# Fitting a minibinder to RecQ-mediated genome instability protein 2

How can a binder cover greasy side chains without stranding the charged ones beside them? This site on RecQ-mediated genome instability protein 2 poses that problem to an 82-residue helical minibinder. All structures and outcomes here are computed predictions, not experimental measurements.

Target sequence: MSGGKFAQPARKLHAQDILQLQNIGDQWCFREDTFSFSVHLIWAQGKVVSYSQDKNEVTLDDGGFKITVTNCQNIPGGNSWILEGQYVMVVGEIEQVGNTRVVQAIKMADLSTNTVHQSTWKHEVAEIKMLLKQNPSMCR

Starting binder: MTEAERKIKEAFKKSKNPDEALERFLEAAEKAKSPEEAVALLREFMEALRDPKKRGGVVDPGYFSGIMKELDKLEKGNRELQ

A model of the two together, with the target as the first chain:
């Protein structure tokens, strides 16, 4: 299990969780009471509520919370398929641009036709948090 | 057999198609008594998508395996970022 010398697995987090992350010592952390874990890469999912081709930015809605995804032009396969109304996943890095928290895209995929993945998202986020609570060594 | 295993097997046995099985999983997860139970149900549901024995019989018209192939591809990509 300790084979990941270069990267931590992407953390599945709700948009609400992403907006609540704290930067402590140049490391992004989720913190809730005594429970905390580091976040290097984000796996987020949501409905595309706006897409700016000029800026290569997508806004995702997940549970009523919105996050901005940037650098969409640099994902594998490009960004020409992205449309409002799609349900997508994104893997990316957290950035703070002024007062705005964004996710810089590394990978995106259209999940609009995958009803299973859409419907299980909240349970997948709950699963990762439970796994981390049960395995403190994974929280670093 | 755990309660989660029983509930998921029953959910698939009662279902005519993947959407019905998913709906039954969601109902069960919503009625879960604890977060731990809800996660156990998720895990069993995902395993049942992969394994006909966990679906209480041999019913795989290719649709379940197609869904899981898509999910596996995404999850493999995540592991490779590690």
């Amino acid at each position: 299990m300790s084979g990941g010398k270069f990267a931590q697995p992407a953390r599945k987090l709700h948009a609400q969780d992403i907006l609540q992350l704290q930067n402590i010592g140049d490391q992004w952390c989720f913190r809730e009471d005594t429970f905390s874990f580091s976040v290097h890469l984000i796996w987020a999912q949501g409905k595309v509520v706006s897409y700016s081709q000029d800026k290569n930015e997508v806004t995702l809605d997940d549970g009523g919370f919105k996050i901005t995804v940037t650098n969409c032009q640099n994902i594998p396969g490009g960004n020409s398929w992205i449309l409002e109304g799609q349900y997508v996943m994104v893997v990316g890095e957290i950035e703070q641009v002024g007062n705005t928290r964004v996710v810089q895209a590394i990978k995106m995929a259209d999940l609009s036709t995958n009803t299973v993945h859409q419907s299980t998202w909240k349970h997948e986020v709950a699963e990762i948090k439970m796994l981390l609570k049960q395995n403190p060594s994974m929280c670093r | 057999m755990t309660e989660a295993e029983r509930k998921i097997k029953e959910a698939f046995k009662k279902s005519k198609n993947p959407d019905e099985a998913l709906e039954r999983f969601l109902e069960a997860a919503e009625k879960a008594k604890s977060p731990e139970e809800a996660v156990a149900l998720l895990r069993e549901f995902m395993e049942a998508l992969r394994d006909p024995k966990k679906r209480g019989g041999v019913v795989d018209p290719g649709y379940f395996s197609g869904i899981m192939k898509e999910l596996d591809k995404l999850e493999k990509g995540n592991r490779e970022l590690q």

Each mutant is made from, and compared with, the reference: the best binder so far, initially the starting one.

## Helices 2, 3 and 4

Q: What do E to Q at position 36 (helix 3) and N to Y at position 78 (helix 4) do?

A: The mutant ranks far worse. In the reference, E36 rests on target M130, while N78 touches target W43 and hydrogen-bonds to the backbone of target A10. Tyrosine may not fit there, but the mutant cannot be placed reliably.

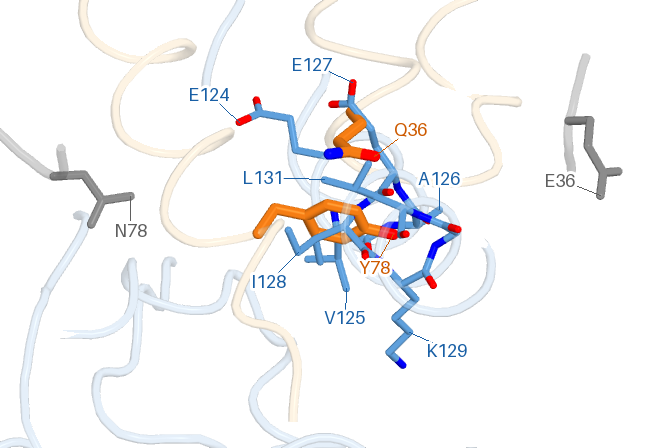
E to Q at position 36 and N to Y at position 78 are overlaid on the reference pose, old side chains gray and new orange, with target residues including I128 and M130 blue. These views use one predicted model apiece and draw its polar contacts as dashes; the text follows the consensus of the predictions, so the two can differ.

Q: What about L to W at position 22, R to N at position 43 and E to Y at position 75, in helices 2, 3 and 4 respectively?

A: They are predicted to impair binding greatly. The original residues cover target V116 and S119 and form salt bridges with target E127 and K12. Added bulk or lost charge could be responsible, though the new pose is too uncertain to tell.

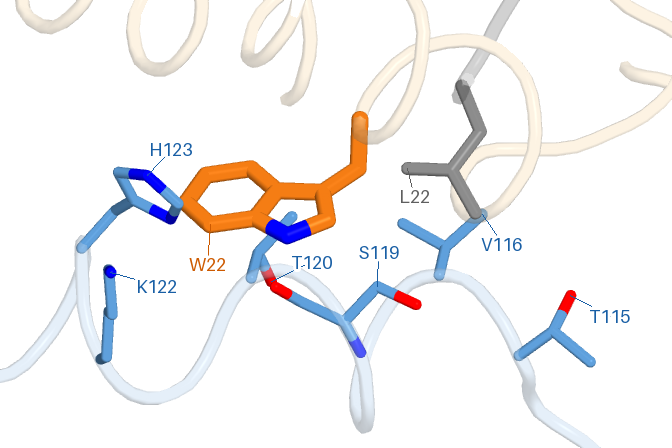
L to W at position 22 is overlaid on the reference pose near target V116 and S119.

Q: How do M to R at position 46 (helix 3) and E to D at position 75 fare?

A: This mutant ranks better and becomes the reference. M46 has no steady partner, whereas R46 forms salt bridges with target E124 and E127. D75 keeps glutamate's contacts with target K12 and W43 and remains near the like-charged E124. The new charge pairing plausibly helps, although neither mutation is tested alone.

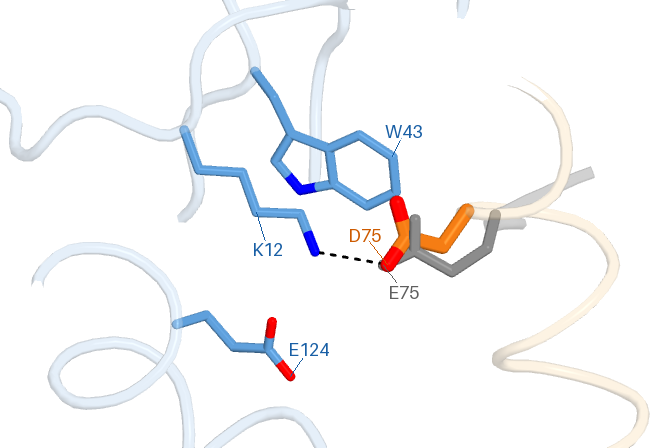
E to D at position 75 is shown with target K12, W43 and E124.

Q: What follows from P to L at position 18 (helix 2) and A to V at position 38 (helix 3)?

A: The pair is expected to enhance affinity greatly, and both carry forward. Neither old residue makes steady contact, but L18 reaches target V116 and V38 meets target H123. The larger nonpolar side chains probably bury more of the target's helix.

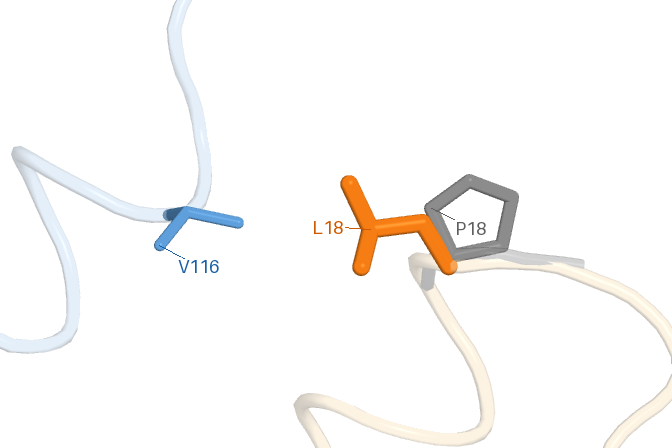
P to L at position 18 appears beside target V116.

## Helix 4 and the target's strands

Q: What happens with Y to N at position 63 (a loop) and L to D at position 74 (helix 4)?

A: The mutant ranks worse. Position 63 loses a faint contact with target H117. D74 lies against target W43 and K107, as leucine does, and adds contact with V91 and a salt bridge to K107. Stripping water from the carboxylate may cost more than that bridge repays.

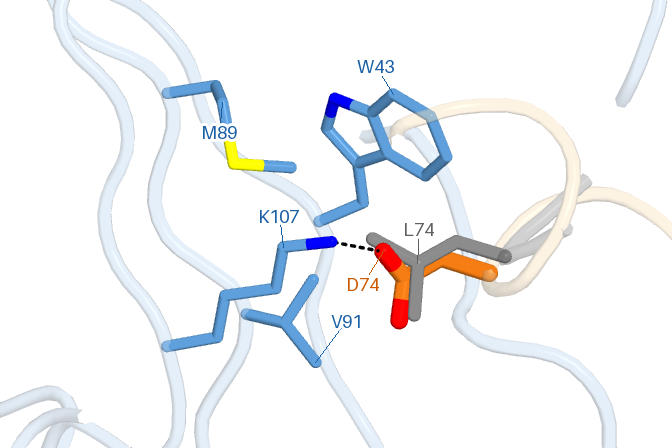
L to D at position 74 is shown among target W43, V91 and K107.

Q: And L to V at position 71 with L to A at position 74, both in helix 4?

A: These are predicted to destabilize the complex. Both still touch target W43, but position 71 loses target M89 and position 74 loses target K107. The shorter side chains seem to leave this surface underfilled.

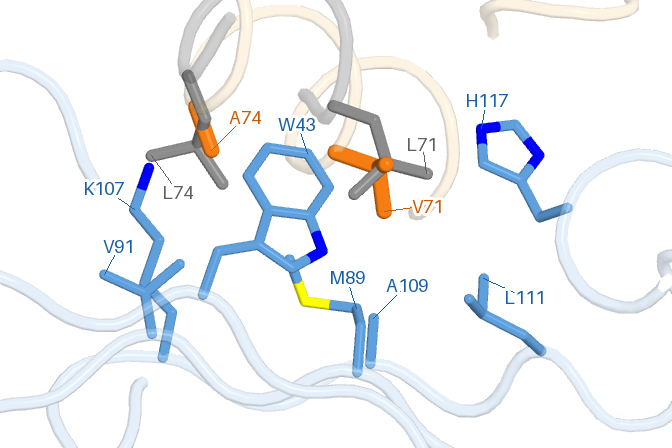
L to V at position 71 and L to A at position 74 appear with target W43, M89 and K107.

Q: How does helix 4 take D to E at position 75 and L to K at position 81?

A: Predicted binding is strongly impaired. E75 only grazes target K12 and W43, losing aspartate's salt bridge, and K81 gives up leucine's contact with target M138. Glutamate forms that bridge in the starting binder, so its length alone is an incomplete explanation.

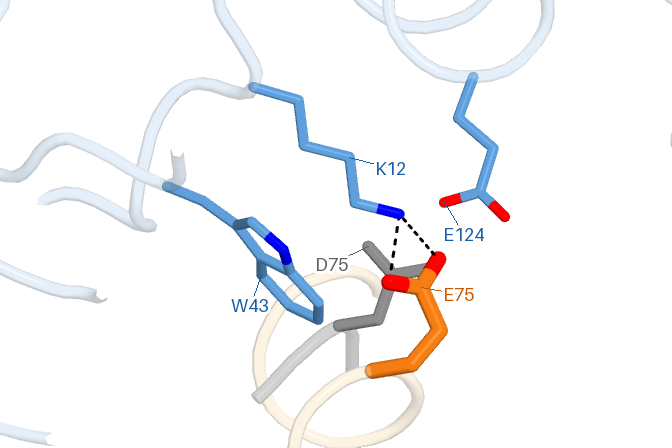
D to E at position 75 is drawn with target K12, W43 and E124.

Q: What of M to T at position 68, L to I at position 71 and G to A at position 77, all in helix 4?

A: They are predicted to improve binding, and all three join the reference. T68 trades packing on target H117 for a hydrogen bond to target N114. I71 adds target A109 to leucine's partners, W43, M89 and H117. A77 has no steady target contact, but alanine may firm up the helix. Their individual shares are unknown.

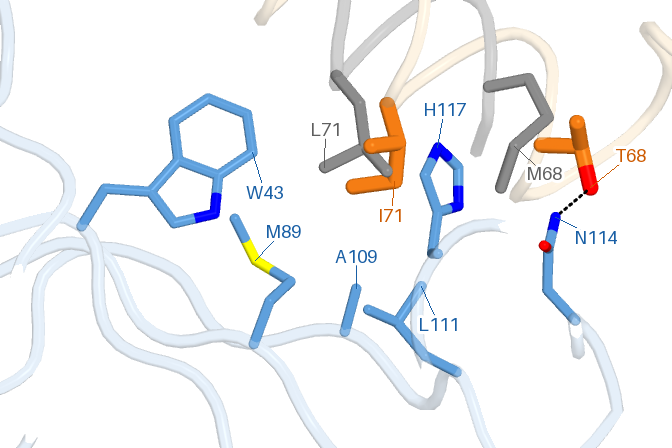
M to T at position 68 and L to I at position 71 appear with target W43, A109 and N114.

## The target's helices and neighbouring loops

Q: What comes of V to K at position 39 (helix 3) and Y to F at position 63?

A: The mutant ranks far worse. K39 retains valine's contacts with target E127 and M130, while binder R43 loses its bridge to E127. F63 meets target V116 but lacks the hydroxyl for tyrosine's current hydrogen bond to target N114. These polar losses may contribute.

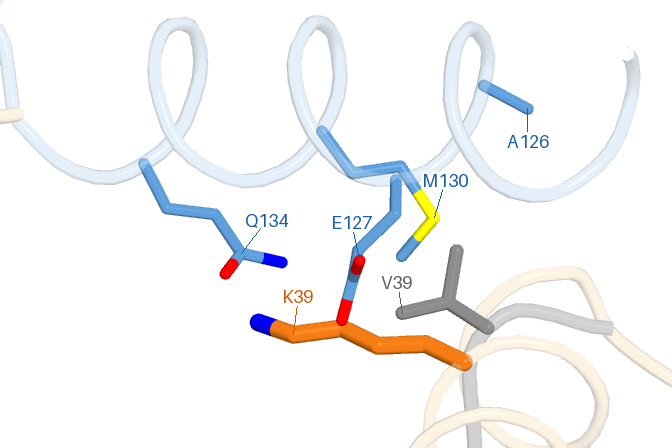
V to K at position 39 is shown near target E127 and M130.

Q: How do L to F at position 22 and L to H at position 42 (helix 3) compare?

A: They are expected to reduce affinity sharply. In the reference, L22 covers target T115, V116 and S119, and L42 covers target H123, E124 and E127. Rigid rings may fit poorly here, but no trustworthy pose emerges to confirm it.

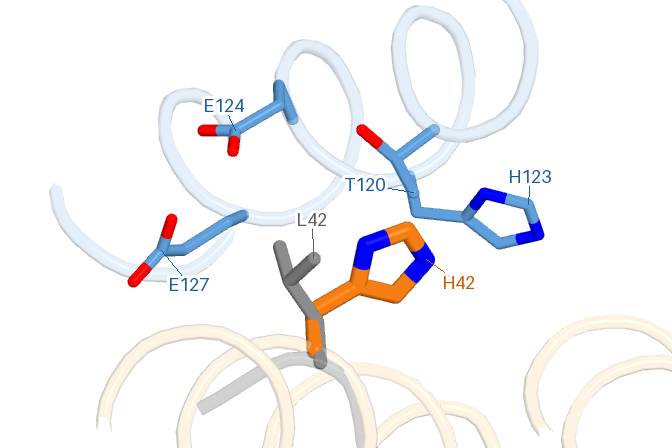
L to H at position 42 is overlaid on the reference pose beside target H123, E124 and E127.

Q: What about N to L at position 78 and Q to M at position 82, the binder's C-terminus?

A: The complex is predicted to be much destabilized. L78 moves from target P9 and A10 to W43 and cannot make asparagine's backbone hydrogen bond. M82 loses glutamine's contacts with target P9 and L131. Exposed backbone probably prefers a polar partner.

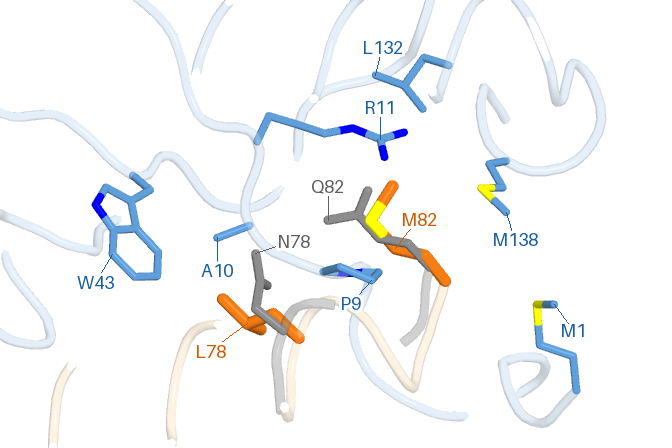
N to L at position 78 and Q to M at position 82 appear with target P9, A10 and W43.

Q: What do R to K at position 43 and L to I at position 49 do in helix 3?

A: The ranking is essentially unchanged, and the reference stays. K43 only brushes target E127, losing arginine's salt bridge, and either residue at 49 just skims target V116. The bridge appears dispensable, perhaps because binder R46 also pairs with E127.

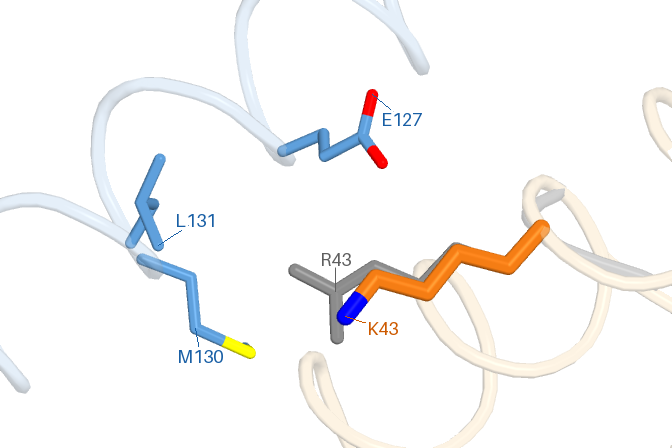
R to K at position 43 is drawn with target E127, M130 and L131.

## Along helix 4 and across to helix 2

Q: How do T to K at position 68 and I to Y at position 71 fare?

A: They rank worse. K68 drops the hydrogen bond to target N114. Y71 swaps target A109 for L111 and hydrogen-bonds to target Q45. Binder Y63 and R46 also lose their links to target N114 and E124, respectively, suggesting that the larger residues disturb the wider fit.

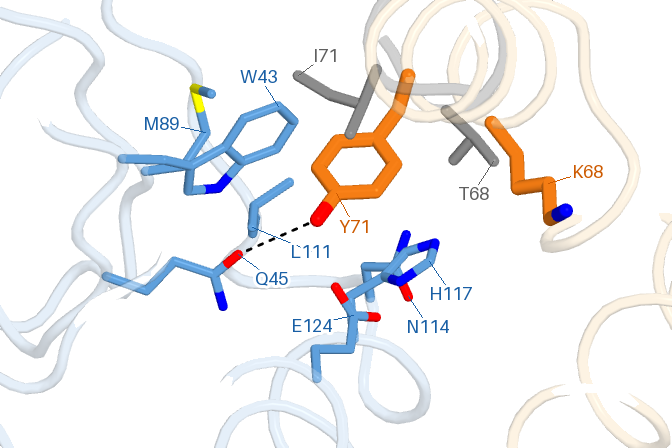
T to K at position 68 and I to Y at position 71 appear with target Q45, L111 and N114.

Q: What follows from E to W at position 30 (helix 2), I to E at position 67 (helix 4) and Q to S at position 82?

A: Expected affinity is greatly reduced. W30 gains contact with target M130, but E67 loses isoleucine's light touch on target A109 and D110. S82 loses target L131 and scarcely reaches P9. An acid near D110 and a shorter terminal side chain could both hurt.

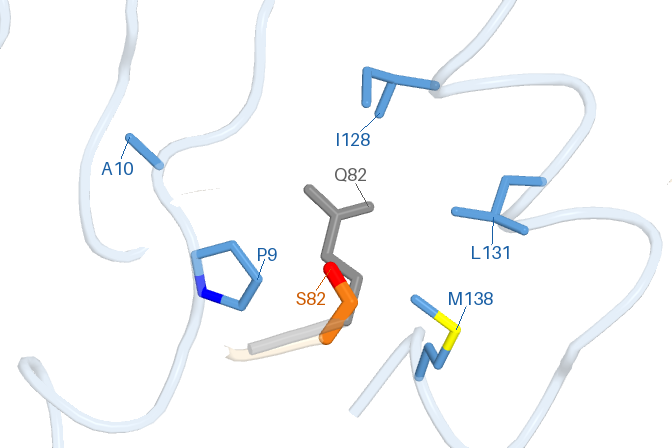
Q to S at position 82 is shown with target P9, L131 and M138.

Q: And L to F at position 18 with L to F at position 81?

A: This mutant ranks far worse. F81 adds target A7 to its contact with P9, but F18 loses target V116, and binder I71 loses target M89. Leucine may simply suit the shape around V116 better than a flat ring.

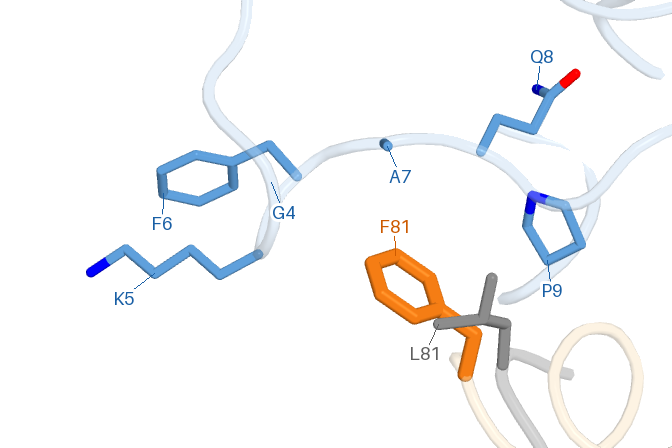
L to F at position 81 appears beside target A7 and P9.

Q: What happens with E to Q at position 70 (helix 4) and N to R at position 78?

A: They are predicted to destabilize the complex severely. Position 70 hardly meets target K107 either way, while R78 loses asparagine's hold on target P9 and A10. The binder shifts, and its Y63 and T68 lose their hydrogen bonds to target N114. Arginine probably cannot reproduce the short amide's fit.

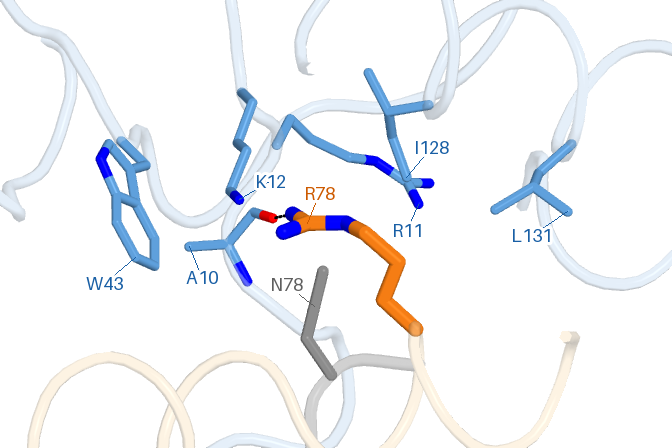
N to R at position 78 is shown near target A10, R11 and K12, with the old binder overlaid on the new pose.

## The whole interface

The best design ranks far better than the start. It carries the new residues L18, V38, R46, T68, I71, D75 and A77.

Final binder: MTEAERKIKEAFKKSKNLDEALERFLEAAEKAKSPEEVVALLREFREALRDPKKRGGVVDPGYFSGITKEIDKLDKANRELQ

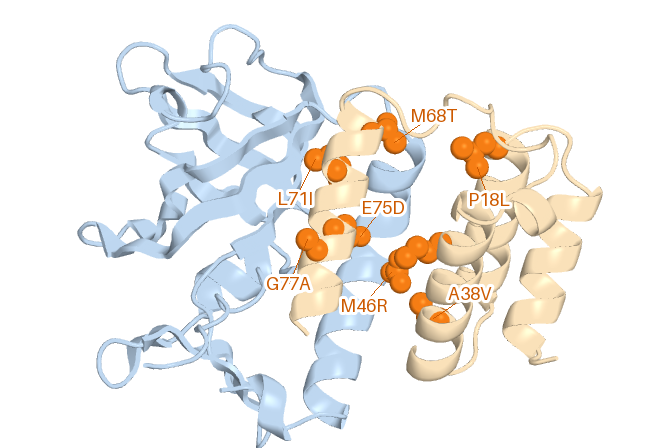
The final complex shows the target in pale blue and the binder in pale orange, with side chains that differ from the start as orange spheres.

Because the mutations come in groups, each position's preference is an inference. Along the target's helix, the predictions favor aliphatic side chains: binder L18 and L22 over target V116, and binder V38, V39 and L42 along target H123 to M130. Over target W43 and its neighbouring strands, they favor the nonpolar bulk of binder I71 and L74.

Around that packing, they favor matched polar groups: binder R46 with target E124 and E127, binder D75 with target K12, and binder Y63 and T68 with target N114. Binder N78 offers a short amide to the backbone of target A10, and every mutant that replaces it ranks far worse.

The predictions disfavor rings at binder positions 18, 22, 42 and 71, smaller side chains at 71 and 74, and new charges at 39, 67, 74 and 81. An added contact seems most useful when the surrounding fit survives it.